Fitting a nanobody to acetolactate synthase

A histidine ends our target chain, its ring able to stack, donate a hydrogen bond or accept one. The target is acetolactate synthase from Paracoccaceae, possibly just one domain, and the binder is a nanobody. Every structure and outcome here is a computed prediction, untested by experiment.

Target: MMRFVPIMALAVCYGVTAQAGFPKVPSNQMFELFQEGVLDEADNGRVYYLGLIAPEIAKGARVGYEAANKDIDVLCEHYALAKAMVPKDGGTPAHEVIIRLMDRAVEYGEVNPAVRQYMGFFDISKGTCVWH

Starting nanobody: QVQLVESGGGLVQAGGSLRLSCAASGSTSSFILMGWYRQAPGKQREVVATSVNGGPIHYADSVKGRFTISRDNDKNTVDLQMNNLKPEDTADYYCRAFRFGPSGKVLDYWGQGTQVTVSS

Predicted starting complex, target first:
């Protein structure tokens, strides 16, 4: 019954707070944007990258590998795909999406074995997210 | 400088086997993803198999049960054992290695390819 209440006070049970603009995912975890953009790769063309901080994937936390992969699938299909196909920079569409979940931010160029991460690589050339 | 060198391609009869090898030279760092992709004449490049550190091994549906990816992070190599080959497997096979670089750089390397031809 409360699914159709549009007002914020009455929509407390809604997951419509788009604070980061991310869709509701199967695990119900929340994300913080770390990095987002399109990369031009000489050997791979244009690739959309989405890097998210996801504290609940940490070792001993509640979101494990299988749940994280389901969340990544939704993030590709309902967030990254549209941005990759109509990039903000006005350039040509990307043909691949890369999504990284990490339990905390790491500096670029470093491998930090204490950081838990899960990644998805998707072909989007056919207008939907297909896992690599 | 990183270079990916594929080997092991060739001509094989349907039902036969080949093993592809890829070595990433010029890097002491391991890669997050190493994998195999293929492109048949007139078609787009498609995934065959990928190995992601901290993530899944993925196979294309058309190769599941017939192909096996294996990876050695110490040697920075990725191999593809291809069994029960079919004419539909005829393609150029490309090795890929992906990692993060400094200053927010994504380092995504691709090999030059090795040809696999499966005759009926």
């Amino acid at each position: 019954m409360m699914r159709f209440v549009p007002i914020m006070a009455l929509a407390v049970c809604y997951g419509v707070t788009a604070q980061a603009g991310f869709p509701k995912v199967p695990s119900n975890q929340m994300f913080e944007l770390f990095q987002e953009g399109v990369l031009d790769e000489a050997d791979n063309g244009r690739v959309y990258y989405l890097g998210l901080i996801a504290p609940e994937i940490a070792k001993g936390a509640r979101v494990g590998y299988e749940a994280a992969n389901k969340d990544i699938d939704v993030l590709c299909e309902h967030y990254a795909l549209a941005k990759a196909m109509v990039p903000k920079d006005g350039g040509t569409p990307a043909h691949e999406v890369i999504i990284r979940l990490m339990d905390r931010a790491v500096e670029y160029g470093e491998v930090n074995p204490a950081v838990r991460q899960y990644m998805g690589f998707f072909d989007i050339s056919k207008g939907t997210c297909v896992w690599h | 400088q990183v270079q990916l060198v594929e080997s092991g391609g060739g001509l094989v009869q349907a039902g036969g086997s080949l093993r592809l090898s890829c070595a990433a030279s010029g890097s002491t760092s391991s890669f997050i993803l190493m994998g195999w992709y293929r492109q048949a004449p007139g078609k787009q490049r498609e995934v065959v198999a990928t190995s992601v550190n901290g993530g899944p091994i993925h196979y294309a549906d058309s190769v599941k049960g017939r192909f096996t990816i294996s990876r050695d992070n110490d040697k920075n190599t990725v191999d593809l054992q291809m069994n029960n080959l079919k004419p539909e497997d005829t393609a150029d096979y490309y090795c890929r290695a992906f990692r993060f670089g400094p200053s927010g750089k994504v380092l995504d390397y691709w090999g030059q390819g090795t040809q696999v031809t499966v005759s009926s």

Numbering runs sequentially along each chain, without an antibody scheme. Mutations are always the binder's, and each candidate is built on and compared with the best design so far, the reference.

H58Y in CDR2 and F98N in CDR3 alter a starting design that has no reliable placement on the target. Do they compromise binding? Prediction: yes. The candidate has no reliable placement either, so contacts cannot explain the loss.

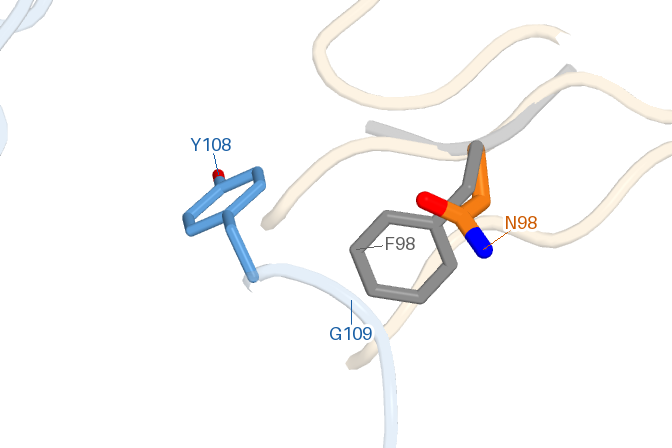
F98N near target Tyr108 and Gly109, the old binder overlaid on the new pose, with the old side chain gray, the new orange and target residues blue. Dashes in these pictures mark polar contacts in a single prediction; the text goes by what most predictions agree on, which may be fewer bonds.

P102A and V106P move a proline along that unplaced CDR3. Do they reduce affinity? Prediction: no, affinity seems to rise greatly, making this the reference. Pro106 rests against target Leu39 and Tyr49, while Ala102 grazes target Gly109 and Glu110. Relocating a rigid residue may shape the loop to fit.

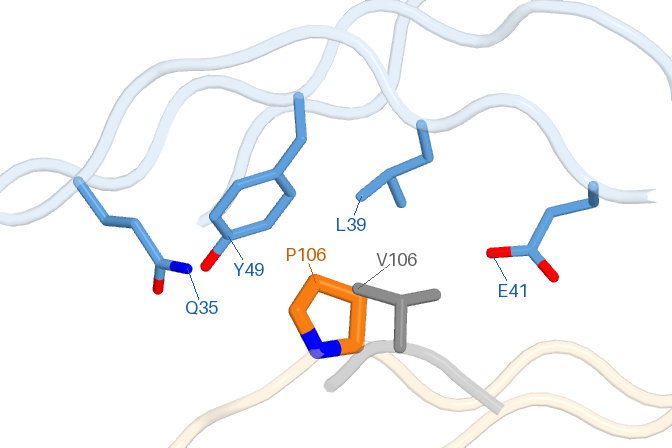
V106P beside target Gln35, Leu39, Glu41 and Tyr49.

G54F replaces a CDR2 glycine brushing target Tyr65 and Tyr118. D108N replaces a CDR3 aspartate that hydrogen-bonds to target Asn44 but lies near the like-charged target Glu96. Which way do they push binding? Prediction: upward, and both carry forward. Phe54 lies against target Gln117 and Tyr118 and bonds backbone to backbone with target Met119; Asn108 hydrogen-bonds to target Glu41. Added burial or relieved repulsion could be responsible.

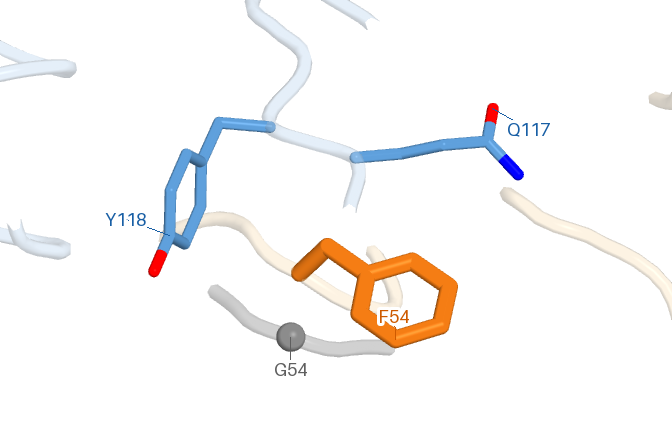
G54F beside target Gln117 and Tyr118.

F100L shrinks a CDR3 side chain touching target Arg100 and Met119. What is the net effect? Prediction: a loss in binding. Leu100 meets target Tyr49 and Arg100, but binder Phe54 loses its backbone bond and binder Ile32 leaves target Phe121, suggesting a wider loosening.

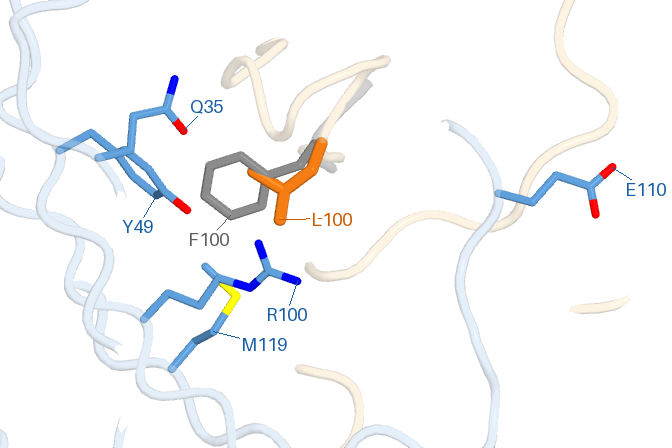
F100L among target Gln35, Tyr49, Arg100 and Met119.

G104L replaces a CDR3 glycine whose backbone hydrogen-bonds to target Gln35. Would we regret ordering it? Prediction: no, binding improves, and this becomes the reference. The pose shifts, Leu104 settles against target Tyr49 and Tyr108, and binder Phe100 reaches target Leu39. Covering those aromatic rings probably outweighs the lost bond.

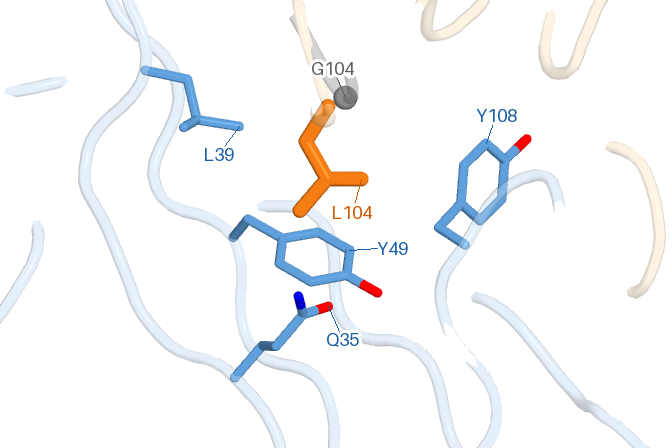
G104L near target Leu39, Tyr49 and Tyr108, the old binder overlaid on the new pose.

F54Y adds a hydroxyl to the ring against target Gln117 and Tyr118, while R96Q removes CDR3's salt bridges to target Glu41 and Glu96. Is this a poorer binder? Prediction: yes, far poorer, with no dependable pose. Losing a positive charge beside acidic residues is a plausible cause.

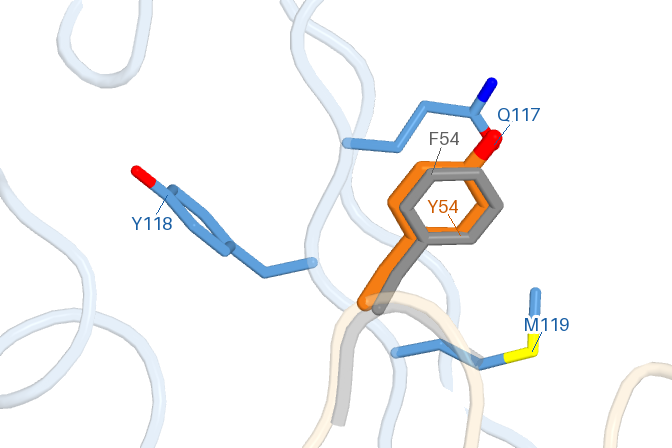
F54Y beside target Gln117, Tyr118 and Met119.

R96Q removes those salt bridges again, now with L104W enlarging the leucine against target Tyr49 and Tyr108. Does this compromise binding? Prediction: yes, severely, and the placement becomes uncertain. The shared mutation casts suspicion on R96Q, though tryptophan may also crowd the tyrosines.

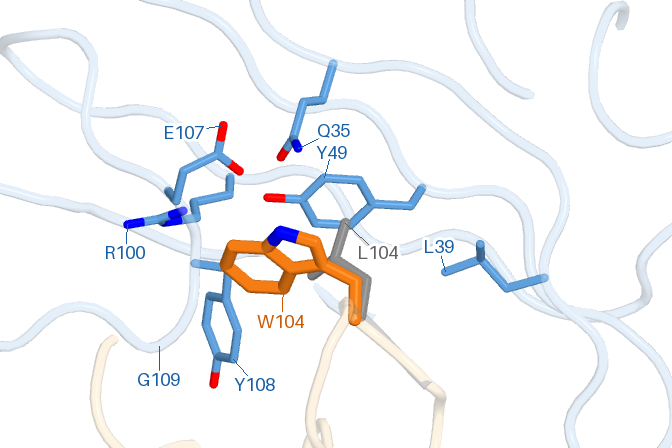
L104W overlaid on the reference pose, near target Leu39, Tyr49 and Tyr108.

L33P changes a CDR1 leucine touching target Phe121 and His132. F100W enlarges the ring nestled among target Leu39, Tyr49, Ile98 and Tyr108. Do they reduce affinity? Prediction: yes, it seems to fall sharply, and no clear pose emerges. Proline may distort the backbone, or tryptophan may overfill its space.

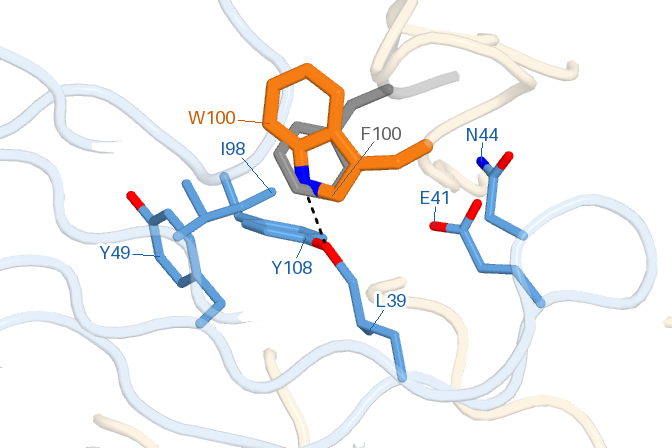
F100W among target Leu39, Tyr49, Ile98 and Tyr108.

L33I rebranches that same leucine, and F54N puts a small amide where the ring meets target Gln117 and Tyr118. Where do they push binding? Prediction: steeply downward, leaving the binder without a settled position. Lost aromatic packing or a poorer fit against target Phe121 could explain it.

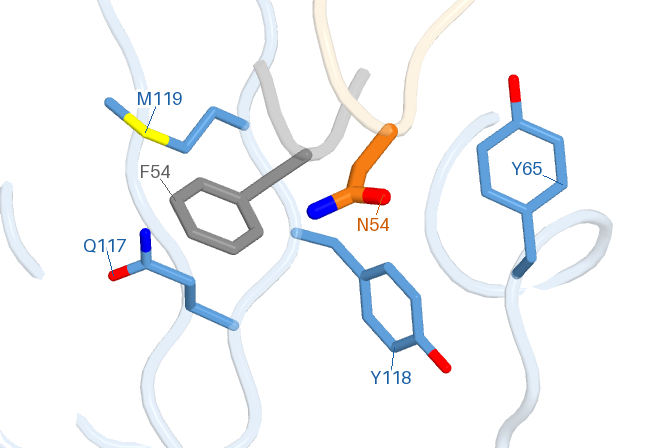
F54N near target Gln117, Tyr118 and Met119.

N53I alters a CDR2 residue skimming target Met119. H58K replaces a histidine that lies against target Trp131 and His132 and hydrogen-bonds to the tryptophan's backbone. What is the net effect? Prediction: a loss in binding. Ile53 finds target Val111, and Lys58 keeps the packing without the bond. Binder Ile32, Pro56 and Phe100 lose contacts, perhaps reflecting a less snug fit.

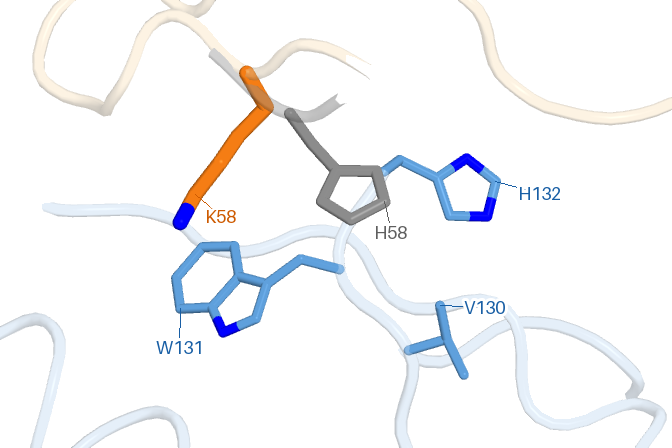
H58K beside target Val130, Trp131 and His132.

H58N shortens that histidine, and N108S trims an asparagine now touching target Asn44. Would we regret this order? Prediction: probably, as binding worsens. Asn58 bonds to the backbone of target His132 and Ser108 to target Glu41, but position 58 no longer reaches target Trp131. New hydrogen bonds apparently fail to repay lost packing.

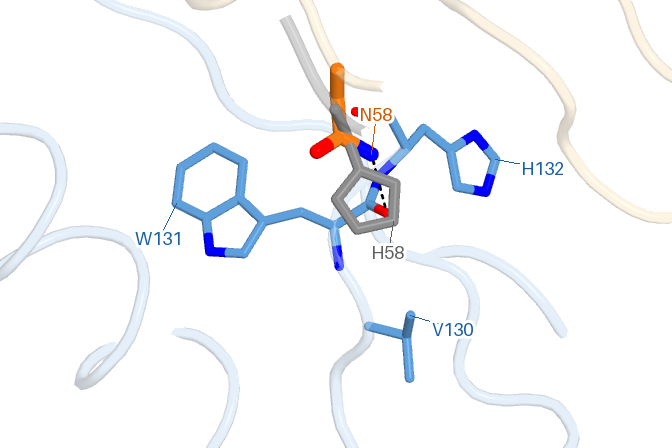
H58N beside target Val130, Trp131 and His132.

L33W enlarges the leucine against target Phe121 and His132, while G55H replaces a CDR2 glycine whose backbone bonds to target Tyr65. Is this a poorer binder? Prediction: yes, by a wide margin, with no trustworthy pose. Either position may lack room for a ring.

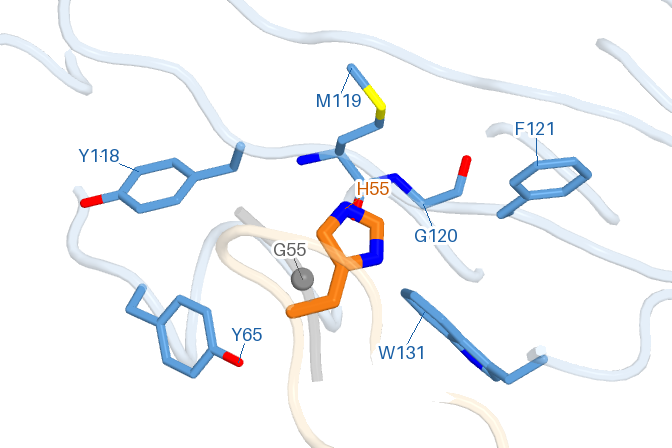
G55H overlaid on the reference pose, near target Tyr65, Phe121 and Trp131.

G55F changes the same glycine, and T50N replaces a CDR2 threonine that touches target His132 and hydrogen-bonds to its backbone. Do they compromise binding? Prediction: yes, heavily, and the docking is again uncertain. The turn may need glycine's flexibility, or asparagine may misplace the bond.

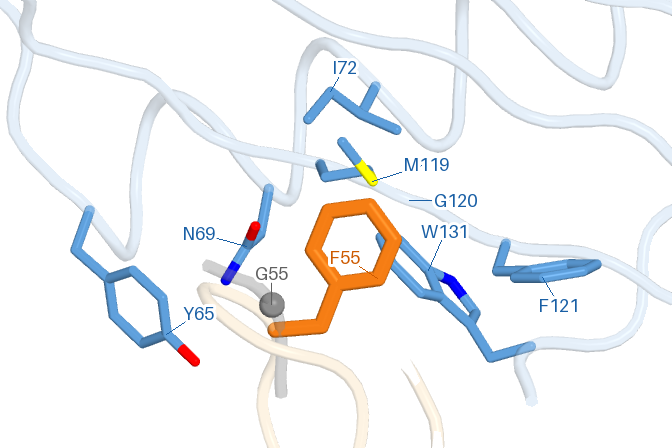
G55F overlaid on the reference pose, near target Tyr65, Asn69 and Trp131.

T50L removes that threonine's hydroxyl, and R96N removes the arginine bridging target Glu41 and Glu96. Do they reduce affinity? Prediction: yes, it seems to drop greatly, with no convincing pose. Leucine's side chain cannot hydrogen-bond and asparagine carries no charge, so either could cost an anchor.

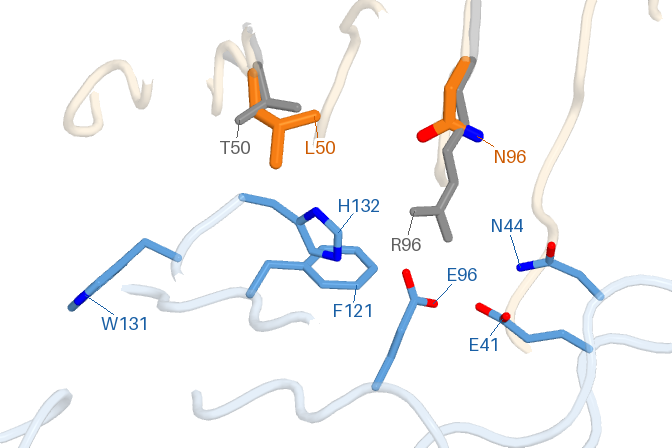
T50L and R96N overlaid on the reference pose, near target Glu41, Glu96 and His132.

F100L returns, with the ring now among target Leu39, Tyr49, Ile98 and Tyr108, while N108D restores aspartate at the position touching target Asn44. Which way does binding move? Prediction: upward, giving a new reference. Leu100 keeps those partners except Ile98, binder Leu104 gains target Leu39, and binder Phe98 gains target Val47. Asp108 again sits near target Glu96, so charge does not explain the gain. Leucine may suit the pose that followed G104L, although its effect is not isolated here.

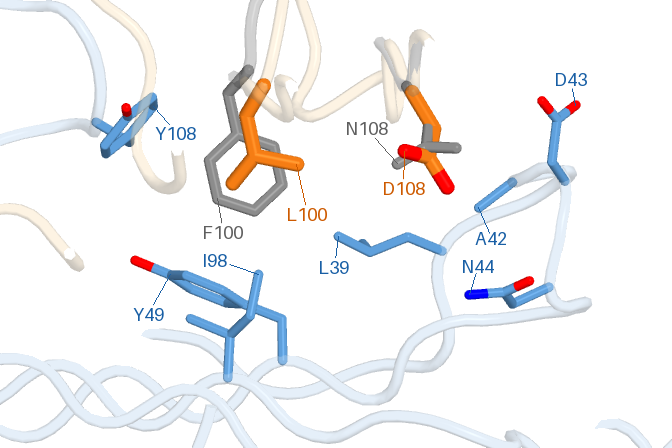
F100L and N108D near target Leu39, Asn44, Tyr49 and Tyr108.

G55Y replaces the glycine bonded to target Tyr65, and P56S the neighboring proline against target Trp131. What is the net effect? Prediction: a large loss in binding. Tyr55 leans on target Tyr65, but Ser56 makes only glancing contacts, and binder Phe54 loses its hold on target Gln117, Tyr118 and Met119. The CDR2 turn probably changes shape.

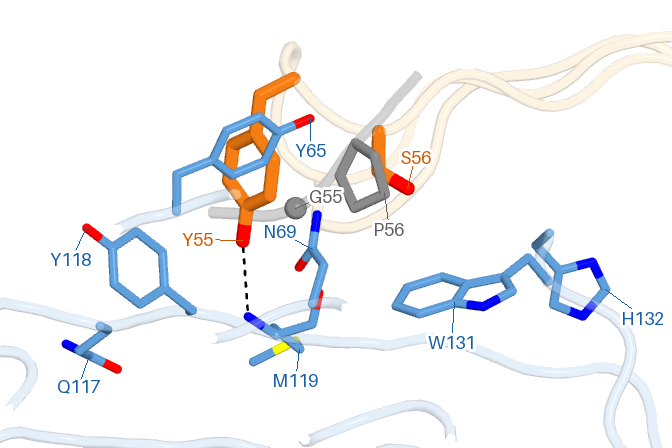
G55Y and P56S near target Tyr65, Tyr118, Met119 and Trp131.

H58K revisits the histidine against target Trp131 and His132, alongside L107Y at a CDR3 position without lasting target contact. Would we regret ordering it? Prediction: not really, binding is about unchanged, and the reference stays. Lys58 keeps both partners and bonds to the backbone of target Trp131, while Tyr107 finds no steady partner. Lysine's long chain can apparently stand in for the ring here.

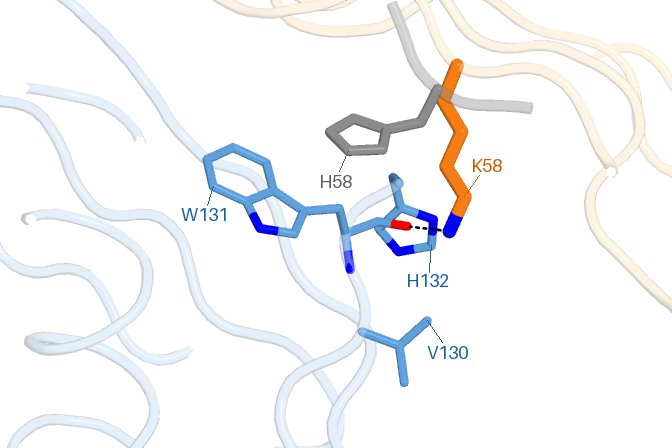
H58K beside target Val130, Trp131 and His132.

The best design therefore carries G54F, F100L, P102A, G104L and V106P, with Asp108 restored. It is predicted to bind far better than the start, through a confidently modelled interface.

Final nanobody: QVQLVESGGGLVQAGGSLRLSCAASGSTSSFILMGWYRQAPGKQREVVATSVNFGPIHYADSVKGRFTISRDNDKNTVDLQMNNLKPEDTADYYCRAFRLGASLKPLDYWGQGTQVTVSS

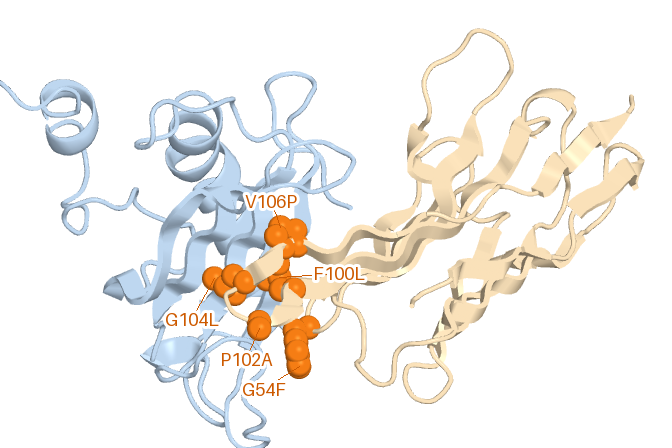
The final complex, with the target pale blue, the binder pale orange and side chains that differ from the start as orange spheres.

So what does this target want? The predictions favor compact nonpolar side chains, binder Leu100, Leu104 and Pro106, over the patch formed by target Leu39, Tyr49 and Tyr108. Binder Ile32, Leu33, Val52 and Phe98 surround target Phe121. Target His132 takes hydrogen bonds from binder Thr50 and framework Tyr37, while histidine or lysine at binder position 58 spans it and target Trp131. The favored CDR2 turn is Phe54, Gly55 and Pro56, with the phenyl ring against target Tyr118 and backbone bonds to target Met119 and Tyr65. Binder Arg96 supplies a positive charge for target Glu96.

The predictions disfavor neutralizing binder Arg96, putting rings at 55, replacing Leu33, Thr50 or Phe54, and using tryptophan at 100 or 104. Each of those warnings comes from paired mutations, so the blame on any single position remains an inference.